Nanobody substitutions against a Mesorhizobium DUF995 protein

The target is a DUF995 domain-containing protein from an unclassified Mesorhizobium.

Target sequence: MAVSGAAHAAAANDKSTAEAGTAAVPTAYELQLLYAGRTWIWKDGAAYFARDNRHLRAWTSGQGTATVAEGRWLVTKDGKMCMELAWRSKSYTGDQHRTCYSHRIQGRNIEQRKDPDGEWYGFKRSPEDPSDEYKKFEAGDTKGAQFEETRKLVDAKN

Starting nanobody, numbered sequentially along the chain: EVQLVESGGGLVQPGGSLRLSCAASGRTFSKYDTGWFRQAPGKGRELVASIFVKSGSTYYPDSVEGRFTISRDNAKRMVYLQMNSLRAEDTAVYYCAARDSDGYDDEYAYWGQGTQVTVSS

The two are predicted to dock like this:
């Protein structure tokens, strides 16, 4: 009696969605291993992903303005790493803001994008590629001194 | 379930190299992420290498990164740990371990018996 045509369409959609969602992302455990205890370095700044309490601290001196942030990081079961940071400078104290990066698996490669609208780029490929974003990660809190210098500039009295 | 047997441990001088092997049998090997753990006397078990079957990605803690390399051969059902530039602090029992690649937690359910690595002059 009930026609299974809707079930076929739903099954096809479910199958397609399940394949994309199930086959396409690193697990939260893999993401935890990739980020925990490491420093992500960018031009004029860095962020440290602490193991303990998932604390996150970051600094930048881009455009000549010292800016720091503290907060937390997390990973999700659907392949995201999110930073929850409040940025501040001498003249500005921001509200906590969440920025997420999505990850997907394409063959033997992990790709990354900044949510919601970023383009996908190579994050960690097998074999390694010099353009991998993961090449900008260092084990340990390797830019901790720069964070403290920046924090002192931000906290200095006028 | 999967059964794991390590081999290749032994005595080596500082600066030396060893290659550990882990033979897997039982259920489908290709469904498991694998890793190497070590346990030094009086210390807890420590992850020293992981390889993920879905991504092919590898992980190493900073204490061994650059010195240790994990690899696997699915056709031979083998996992390897190449250990170079060995130091006294690498002395431990080394374990091969496996987890379901679809698992949500960090729990390794299957363990080998361990193989002793001793780095001494």
């Amino acid at each position: 009696m009930a026609v299974s045509g809707a079930a076929h369409a739903a099954a096809a959609n479910d199958k397609s969605t399940a394949e994309a969602g199930t086959a396409a992302v690193p697990t939260a455990y893999e993401l935890q291993l990739l980020y925990a205890g490491r420093t992500w370095i960018w031009k004029d700044g860095a962020a440290y992903f602490a193991r303990d309490n998932r604390h996150l601290r970051a600094w930048t001196s881009g455009q000549g303005t010292a800016t720091v942030a503290e907060g937390r990081w997390l990973v999700t079961k659907d392949g995201k790493m999110c930073m929850e940071l409040a940025w501040r400078s001498k003249s500005y104290t921001g509200d906590q803001h969440r920025t997420c990066y999505s990850h997907r698996i394409q063959g033997r490669n992990i790709e990354q994008r900044k949510d919601p609208d970023g383009e996908w780029y190579g994050f960690k490929r097998s074999p390694e590629d010099p353009s991998d974003e993961y090449k900008k990660f260092e084990a340990g809190d390797t830019k901790g001194a720069q964070f403290e210098e920046t924090r002192k500039l931000v906290d200095a009295k006028n | 379930e999967v059964q794991l047997v390590e081999s290749g441990g032994g005595l080596v001088q500082p600066g030396g190299s060893l290659r550990l092997s882990c033979a897997a049998s039982g259920r489908t090997f290709s469904k498991y992420d694998t890793g190497w753990f070590r346990q030094a006397p009086g210390k807890g078990r420590e992850l020293v290498a992981s390889i993920f079957v879905k991504s092919g990605s590898t992980y190493y803690p900073d204490s061994v990164e650059g010195r240790f390399t994990i690899s696997r051969d699915n056709a031979k059902r083998m996992v390897y740990l190449q250990m170079n530039s060995l130091r006294a602090e690498d002395t431990a029992v080394y374990y091969c371990a496996a987890r379901d690649s679809d698992g949500y937690d960090d729990e390794y359910a299957y363990w080998g018996q361990g193989t002793q690595v001793t780095v001494s002059s």

All structures and effects described here are predicted, and none rests on a binding measurement.

1. What do Ser55Lys and Ser57Lys in the nanobody's CDR2 do, together with Ser101Pro in CDR3? This candidate is expected to be a much weaker binder than the starting design, which remains the reference. Ser55 hydrogen-bonds to target Glu30 and rests against Ile105 and Ile110, Ser57 hydrogen-bonds to target Lys124, and Ser101 only grazes target Thr27. The candidate has no reliable placement, but its lysines may crowd the site or repel Lys124.

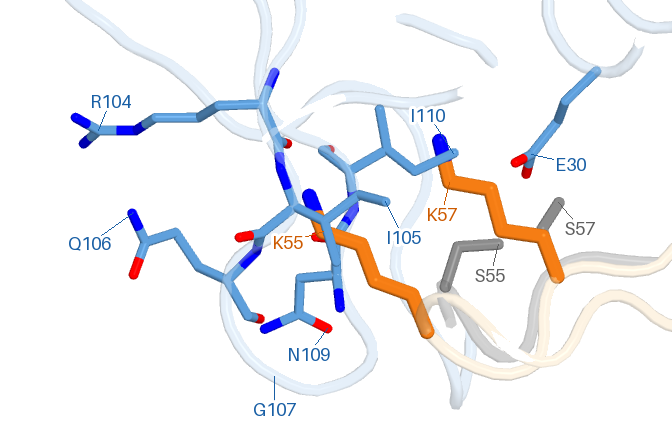
Ser55Lys and Ser57Lys overlaid on the earlier pose near target Glu30, Ile105 and Ile110, with old side chains gray, new ones orange and target residues blue. Each close-up shows one of several predicted models, with close polar atoms joined by dashes; some don't hold up in repeat predictions, and the text doesn't count them.

2. How does the nanobody fare with Ser57Ala in CDR2, Tyr59Arg further along it, and Tyr104Gln and Tyr108Leu in CDR3? Far weaker binding is expected, so the reference stands. The three tyrosines lie against target Leu33, Lys77 and Tyr29 respectively, and alanine cannot make Ser57's side-chain hydrogen bond. Losing so much aromatic surface could be costly, though no dependable pose emerges to confirm this.

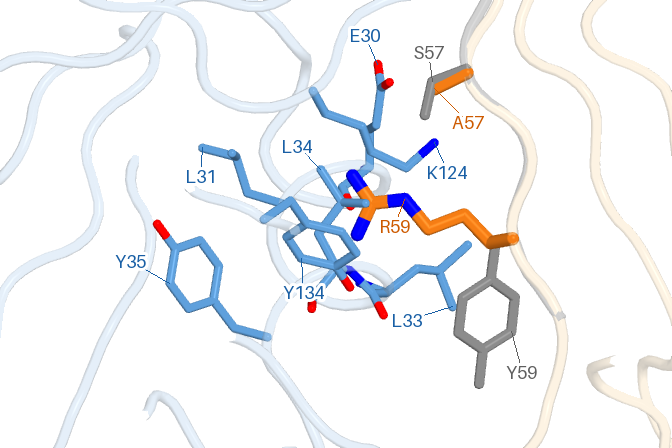
Tyr59Arg and Ser57Ala overlaid on the earlier pose near target Leu33, Leu34 and Lys124.

3. What happens with Phe52His alone, in CDR2? The result is expected to be a much weaker binder and is set aside. Phe52 nestles against target Tyr29, Glu30 and Leu33, whereas the histidine version finds no convincing position. A smaller, more polar ring probably suits this largely nonpolar patch poorly.

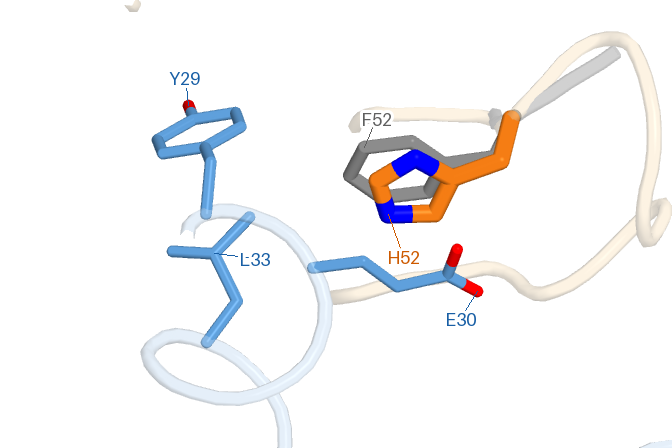
Phe52His overlaid on the earlier pose beside target Tyr29, Glu30 and Leu33.

4. What about Ser55Asp in CDR2, with Asp105Ile and Asp106Met in CDR3? Again the candidate is expected to be far weaker, and the reference is unchanged. Aspartate at 55 would put a negative charge beside target Glu30, the serine's hydrogen-bond partner. Repulsion is plausible, but the new pose is uncertain, and the nanobody also loses Asp106, which leans on target Tyr29, and Asp105, which brushes it.

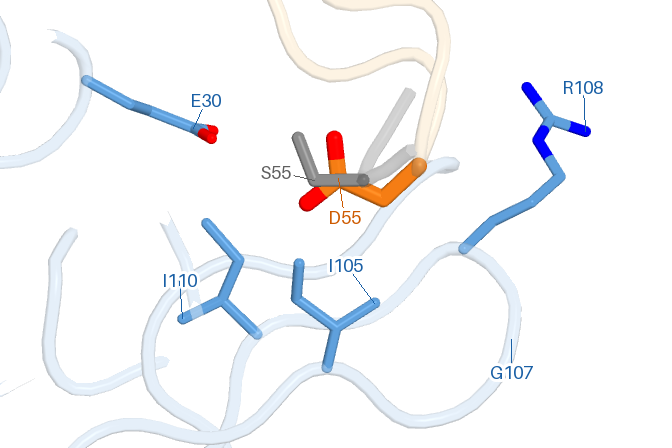
Ser55Asp overlaid on the earlier pose near target Glu30, Ile105 and Ile110.

5. Where do Lys54Arg and Ser57Leu in CDR2, plus Tyr104Asp in CDR3, lead? They give what is expected to be a much stronger binder, and all three enter the reference. Lys54 hardly reached the target, whereas Arg54 hydrogen-bonds to the backbone of target Val25. Leu57 trades serine's hydrogen bond for packing against target Glu30, Leu34, Ile110 and Lys124. Asp104 keeps the contact with target Lys77, hydrogen-bonds to the Ala28 backbone and pairs its own backbone with that of Tyr29. These additions apparently outweigh the lost bonds to Lys124, including one from nanobody Thr58, though no single substitution can be credited.

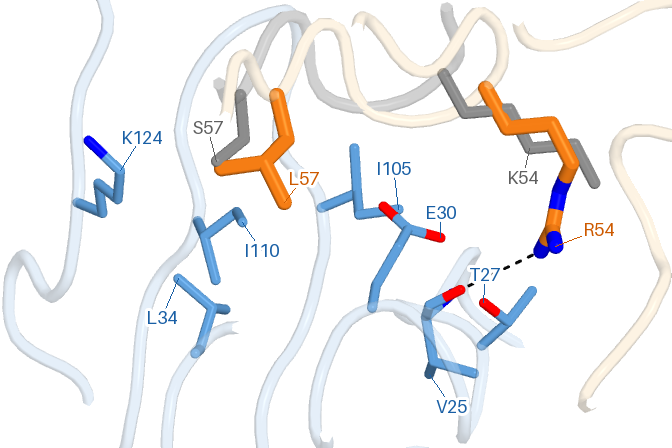
Ser57Leu and Lys54Arg with target Val25, Glu30, Leu34, Ile110 and Lys124.

6. What follows from Ser50Asp and Leu57Tyr in CDR2, with Gly103Asp and Asp104Asn in CDR3? A far weaker binder is expected, and none is retained. Ser50 and Gly103 only skim target Leu33 and the Thr27/Tyr29 region, respectively, so aspartates there may bring charge close to uncharged surface. Tyrosine adds bulk and a hydroxyl where leucine packed, and asparagine removes a charge near target Lys77. Without a trustworthy pose, the cause stays open.

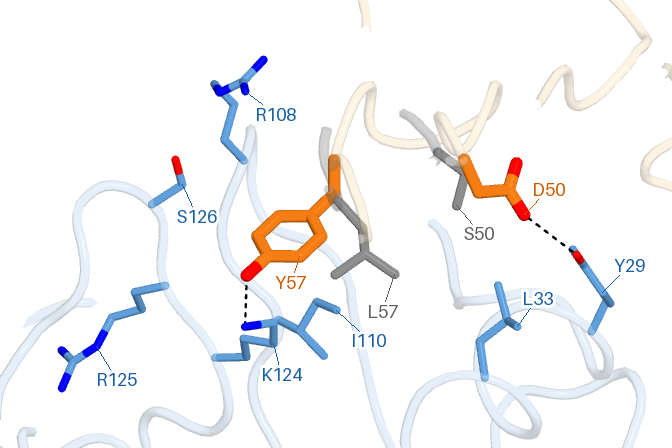
Leu57Tyr and Ser50Asp near target Tyr29, Leu33, Ile110 and Lys124.

7. How do Phe52Leu and Leu57Ile in CDR2 combine with Ser101Ile and Asp104Gln in CDR3? This candidate is expected to be much weaker than the reference, which is kept. It removes the ring facing target Tyr29 and Leu33, alters the branching beside Leu34, lengthens and neutralizes the side chain by Ala28, and adds bulk near Thr27. No settled pose is found, and any of these could contribute.

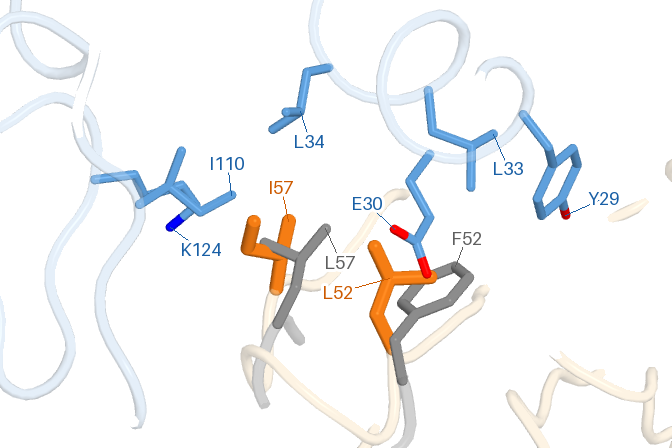
Leu57Ile and Phe52Leu with target Tyr29, Glu30, Leu33, Leu34 and Ile110.

8. What does Tyr108Arg do by itself in CDR3? It is expected to make a stronger binder and joins the reference. Tyr108 packed and hydrogen-bonded with target Tyr29, yet arginine makes no lasting contact. Instead the nanobody shifts: its Asp33 hydrogen-bonds to target Thr27 and meets Tyr29, while coming near the like-charged Glu30. Phe52 leaves target Tyr29 and Leu33, and Ser55 loses its bond to Glu30. These contacts do not clearly explain the gain.

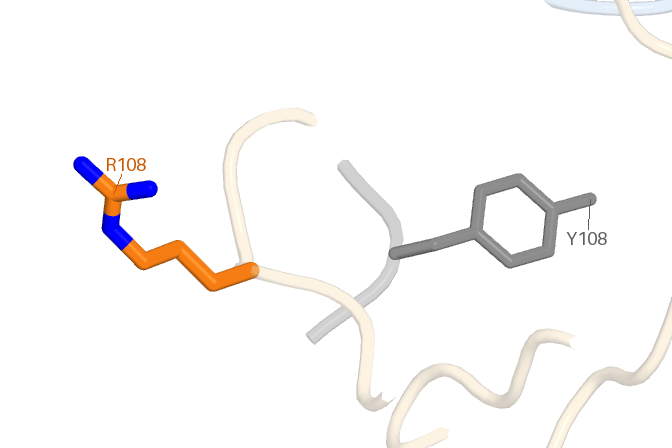
Tyr108Arg, with the old binder overlaid on the new pose and no target residue close enough to draw.

9. What comes of Phe52Val, Ser55Arg and Gly56His in CDR2, alongside Arg99His in CDR3? The candidate is expected to be a far weaker binder and is dropped. In another shifted pose, Arg55 gains a salt bridge with target Glu30, His99 stays against Tyr29, and His56 has no consistent partner. Val52, however, only grazes the target, where phenylalanine had packed against Glu30, Leu34 and Ile110. The salt bridge and new hydrogen bonds elsewhere seem unable to offset the losses.

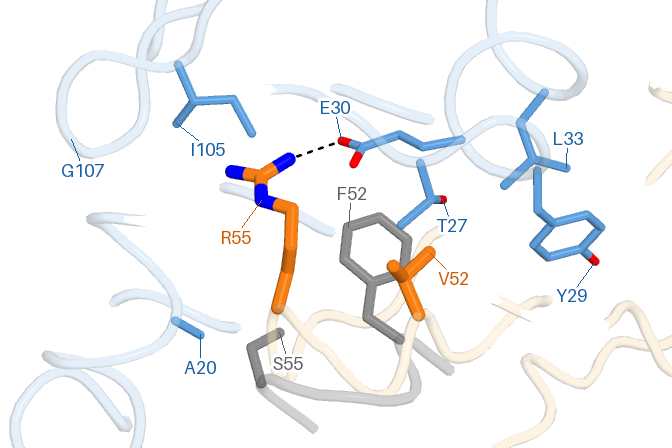
Ser55Arg and Phe52Val near target Tyr29, Glu30, Leu33 and Ile105, with the old binder overlaid on the new pose.

10. What is the effect of Leu57Phe in CDR2, with Asp102Leu, Gly103Ser and Arg108Tyr in CDR3? Stronger binding is expected, and this becomes the reference. Leu57 had moved to target Arg108, Ile110, Lys124 and Ser126, whereas Phe57 covers Glu30, Leu33, Leu34 and Lys124, a plausible seat for a broad nonpolar ring. As the pose shifts, the restored Tyr108 rejoins target Tyr29, Phe52 regains Tyr29 and Leu33, and Ser55 bonds to Glu30 again. Nanobody Asp33 gives up its contacts, including the unfavorable approach to Glu30. Positions 102 and 103 remain peripheral, but the gain belongs to the four substitutions together.

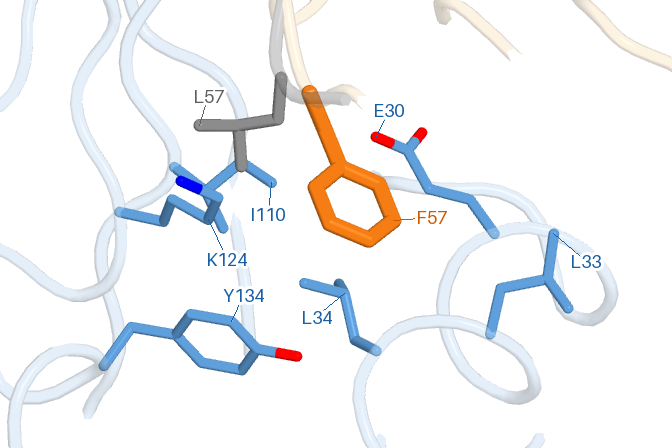
Leu57Phe with target Glu30, Leu33, Leu34 and Lys124, with the old binder overlaid on the new pose.

11. What does Leu102Asn change in CDR3? It is expected to be about as strong a binder as the reference, which keeps leucine. Either side chain merely brushes target Thr27, so polarity seems to matter little at this edge.

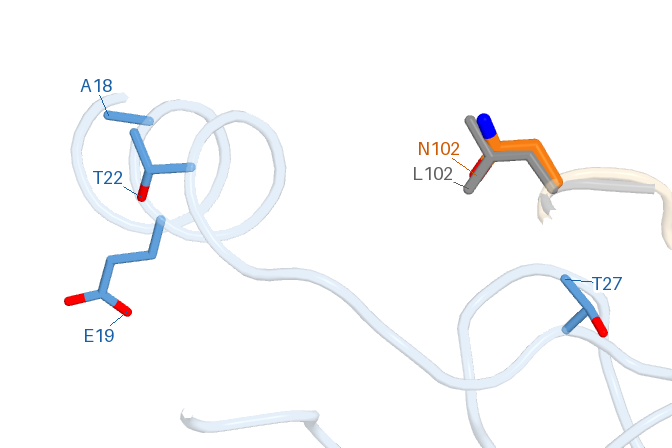
Leu102Asn near target Thr22 and Thr27.

12. How about Phe52Tyr and Tyr59Phe in CDR2, with Asp106Ser and Tyr108Pro in CDR3? This is expected to be a much weaker binder and is not adopted. The nanobody docks differently, with Tyr52 hydrogen-bonding to target Glu30 but leaving Tyr29 and Leu33. Phe59 still covers Leu33 but loses tyrosine's bond to target Arg51. Ser106 moves from target Tyr29 to Thr27 and Ala28, and Pro108 scarcely reaches Tyr29. Uncovering that target ring from several sides may account for the decline.

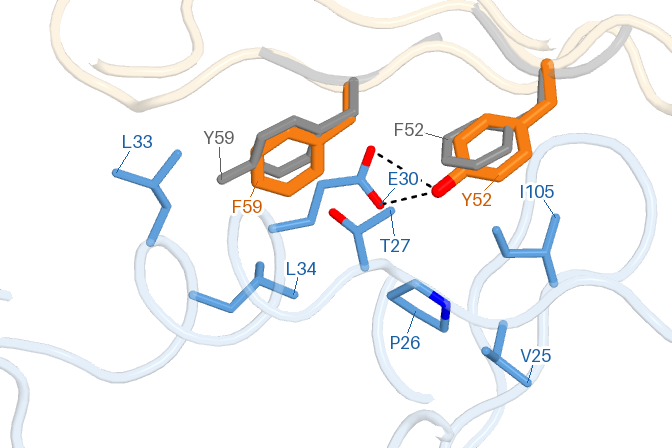
Phe52Tyr and Tyr59Phe near target Glu30, Leu33 and Leu34, with the old binder overlaid on the new pose.

13. What do Leu102Phe, Asp104Tyr and Asp106Asn bring to CDR3? The expectation is a far weaker binder, leaving the reference in place. Phe102 still only grazes target Thr27, and Asn106 still lies against Tyr29. Tyr104 keeps the contact with target Lys77 but loses aspartate's hydrogen bonds to the Ala28 and Tyr29 backbone, making it the likeliest cause, though it is not tested alone. Nanobody Gly56 also loses its bond to target Ser126.

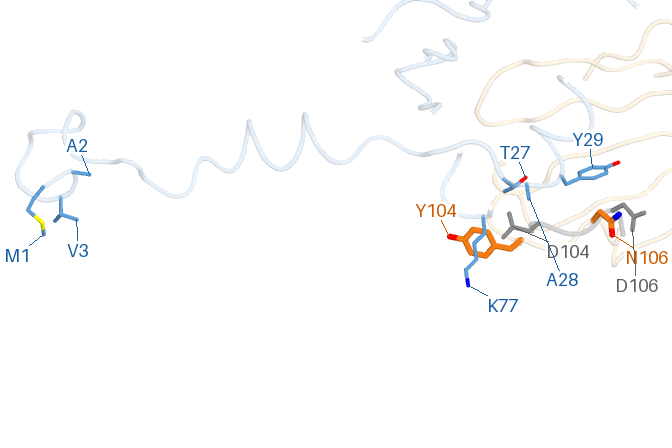
Asp104Tyr and Asp106Asn with target Ala28, Tyr29 and Lys77.

14. How does Phe52Ile perform alone in CDR2? It is expected to be a much weaker binder, so phenylalanine stays. Isoleucine touches the same target residues, Tyr29, Glu30 and Leu33, but nanobody Ser55 loses its hydrogen bonds to Glu30 and Ser126 and its contact with Ile105. Arg54 gains a salt bridge to target Glu30, and Phe57 reaches Tyr134, apparently without compensating. Phenylalanine's shape may help hold the rest of CDR2 in position.

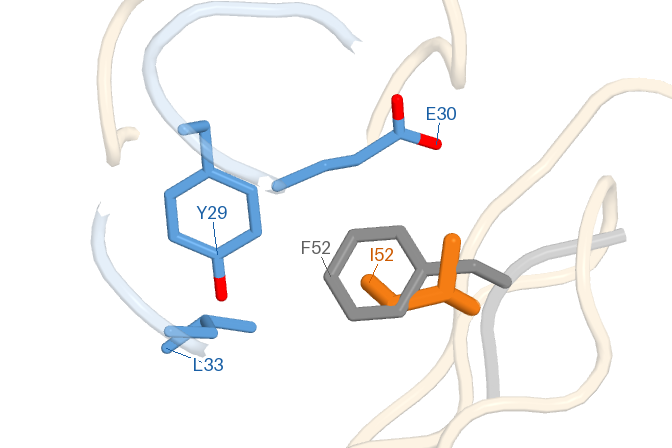
Phe52Ile beside target Tyr29, Glu30 and Leu33.

15. What results from Phe52Thr, Arg54Trp and Gly56Lys in CDR2, with Asp104Asn in CDR3? A much weaker binder is expected, and the reference holds. The substitutions remove the ring on target Tyr29 and Leu33, the arginine bonded to Val25, the flexible glycine bonded to Ser126 and the charge beside Lys77. The candidate cannot be placed with confidence, so their effects cannot be separated.

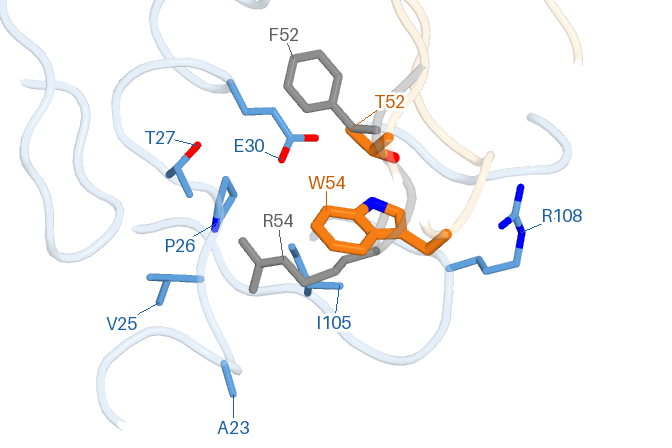
Arg54Trp and Phe52Thr overlaid on the earlier pose near target Val25, Glu30 and Ile105.

The best design overall is candidate 10, which differs from the start by Lys54Arg, Ser57Phe, Asp102Leu, Gly103Ser and Tyr104Asp. Its interface is confidently modelled, and it is expected to be a much stronger binder than the starting nanobody.

Final sequence: EVQLVESGGGLVQPGGSLRLSCAASGRTFSKYDTGWFRQAPGKGRELVASIFVRSGFTYYPDSVEGRFTISRDNAKRMVYLQMNSLRAEDTAVYYCAARDSLSDDDEYAYWGQGTQVTVSS

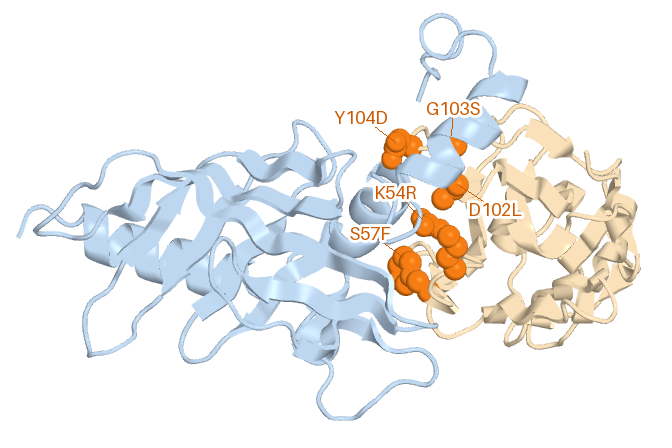
The whole final complex, with the target pale blue, the nanobody pale orange and side chains that differ from the start as orange spheres.

For this target, the predictions favor nonpolar cover of the helix carrying Tyr29, Glu30, Leu33 and Leu34, supplied by nanobody Phe52, Phe57 and Tyr59. Around that core, they favor a small hydrogen-bonding serine at 55, glycine at 56, and Arg54 and Asp104 bonding to the target backbone. Nanobody Arg99, Asp106 and Tyr108 surround target Tyr29, although Tyr108 proves replaceable in a shifted pose. Position 102 accepts leucine or asparagine.

The clearest thing to avoid is replacing Phe52, since histidine and isoleucine each sharply weaken predicted binding on their own. Charged residues at 55 and departures from Asp104 are also disfavored, though that evidence comes only from combined substitutions.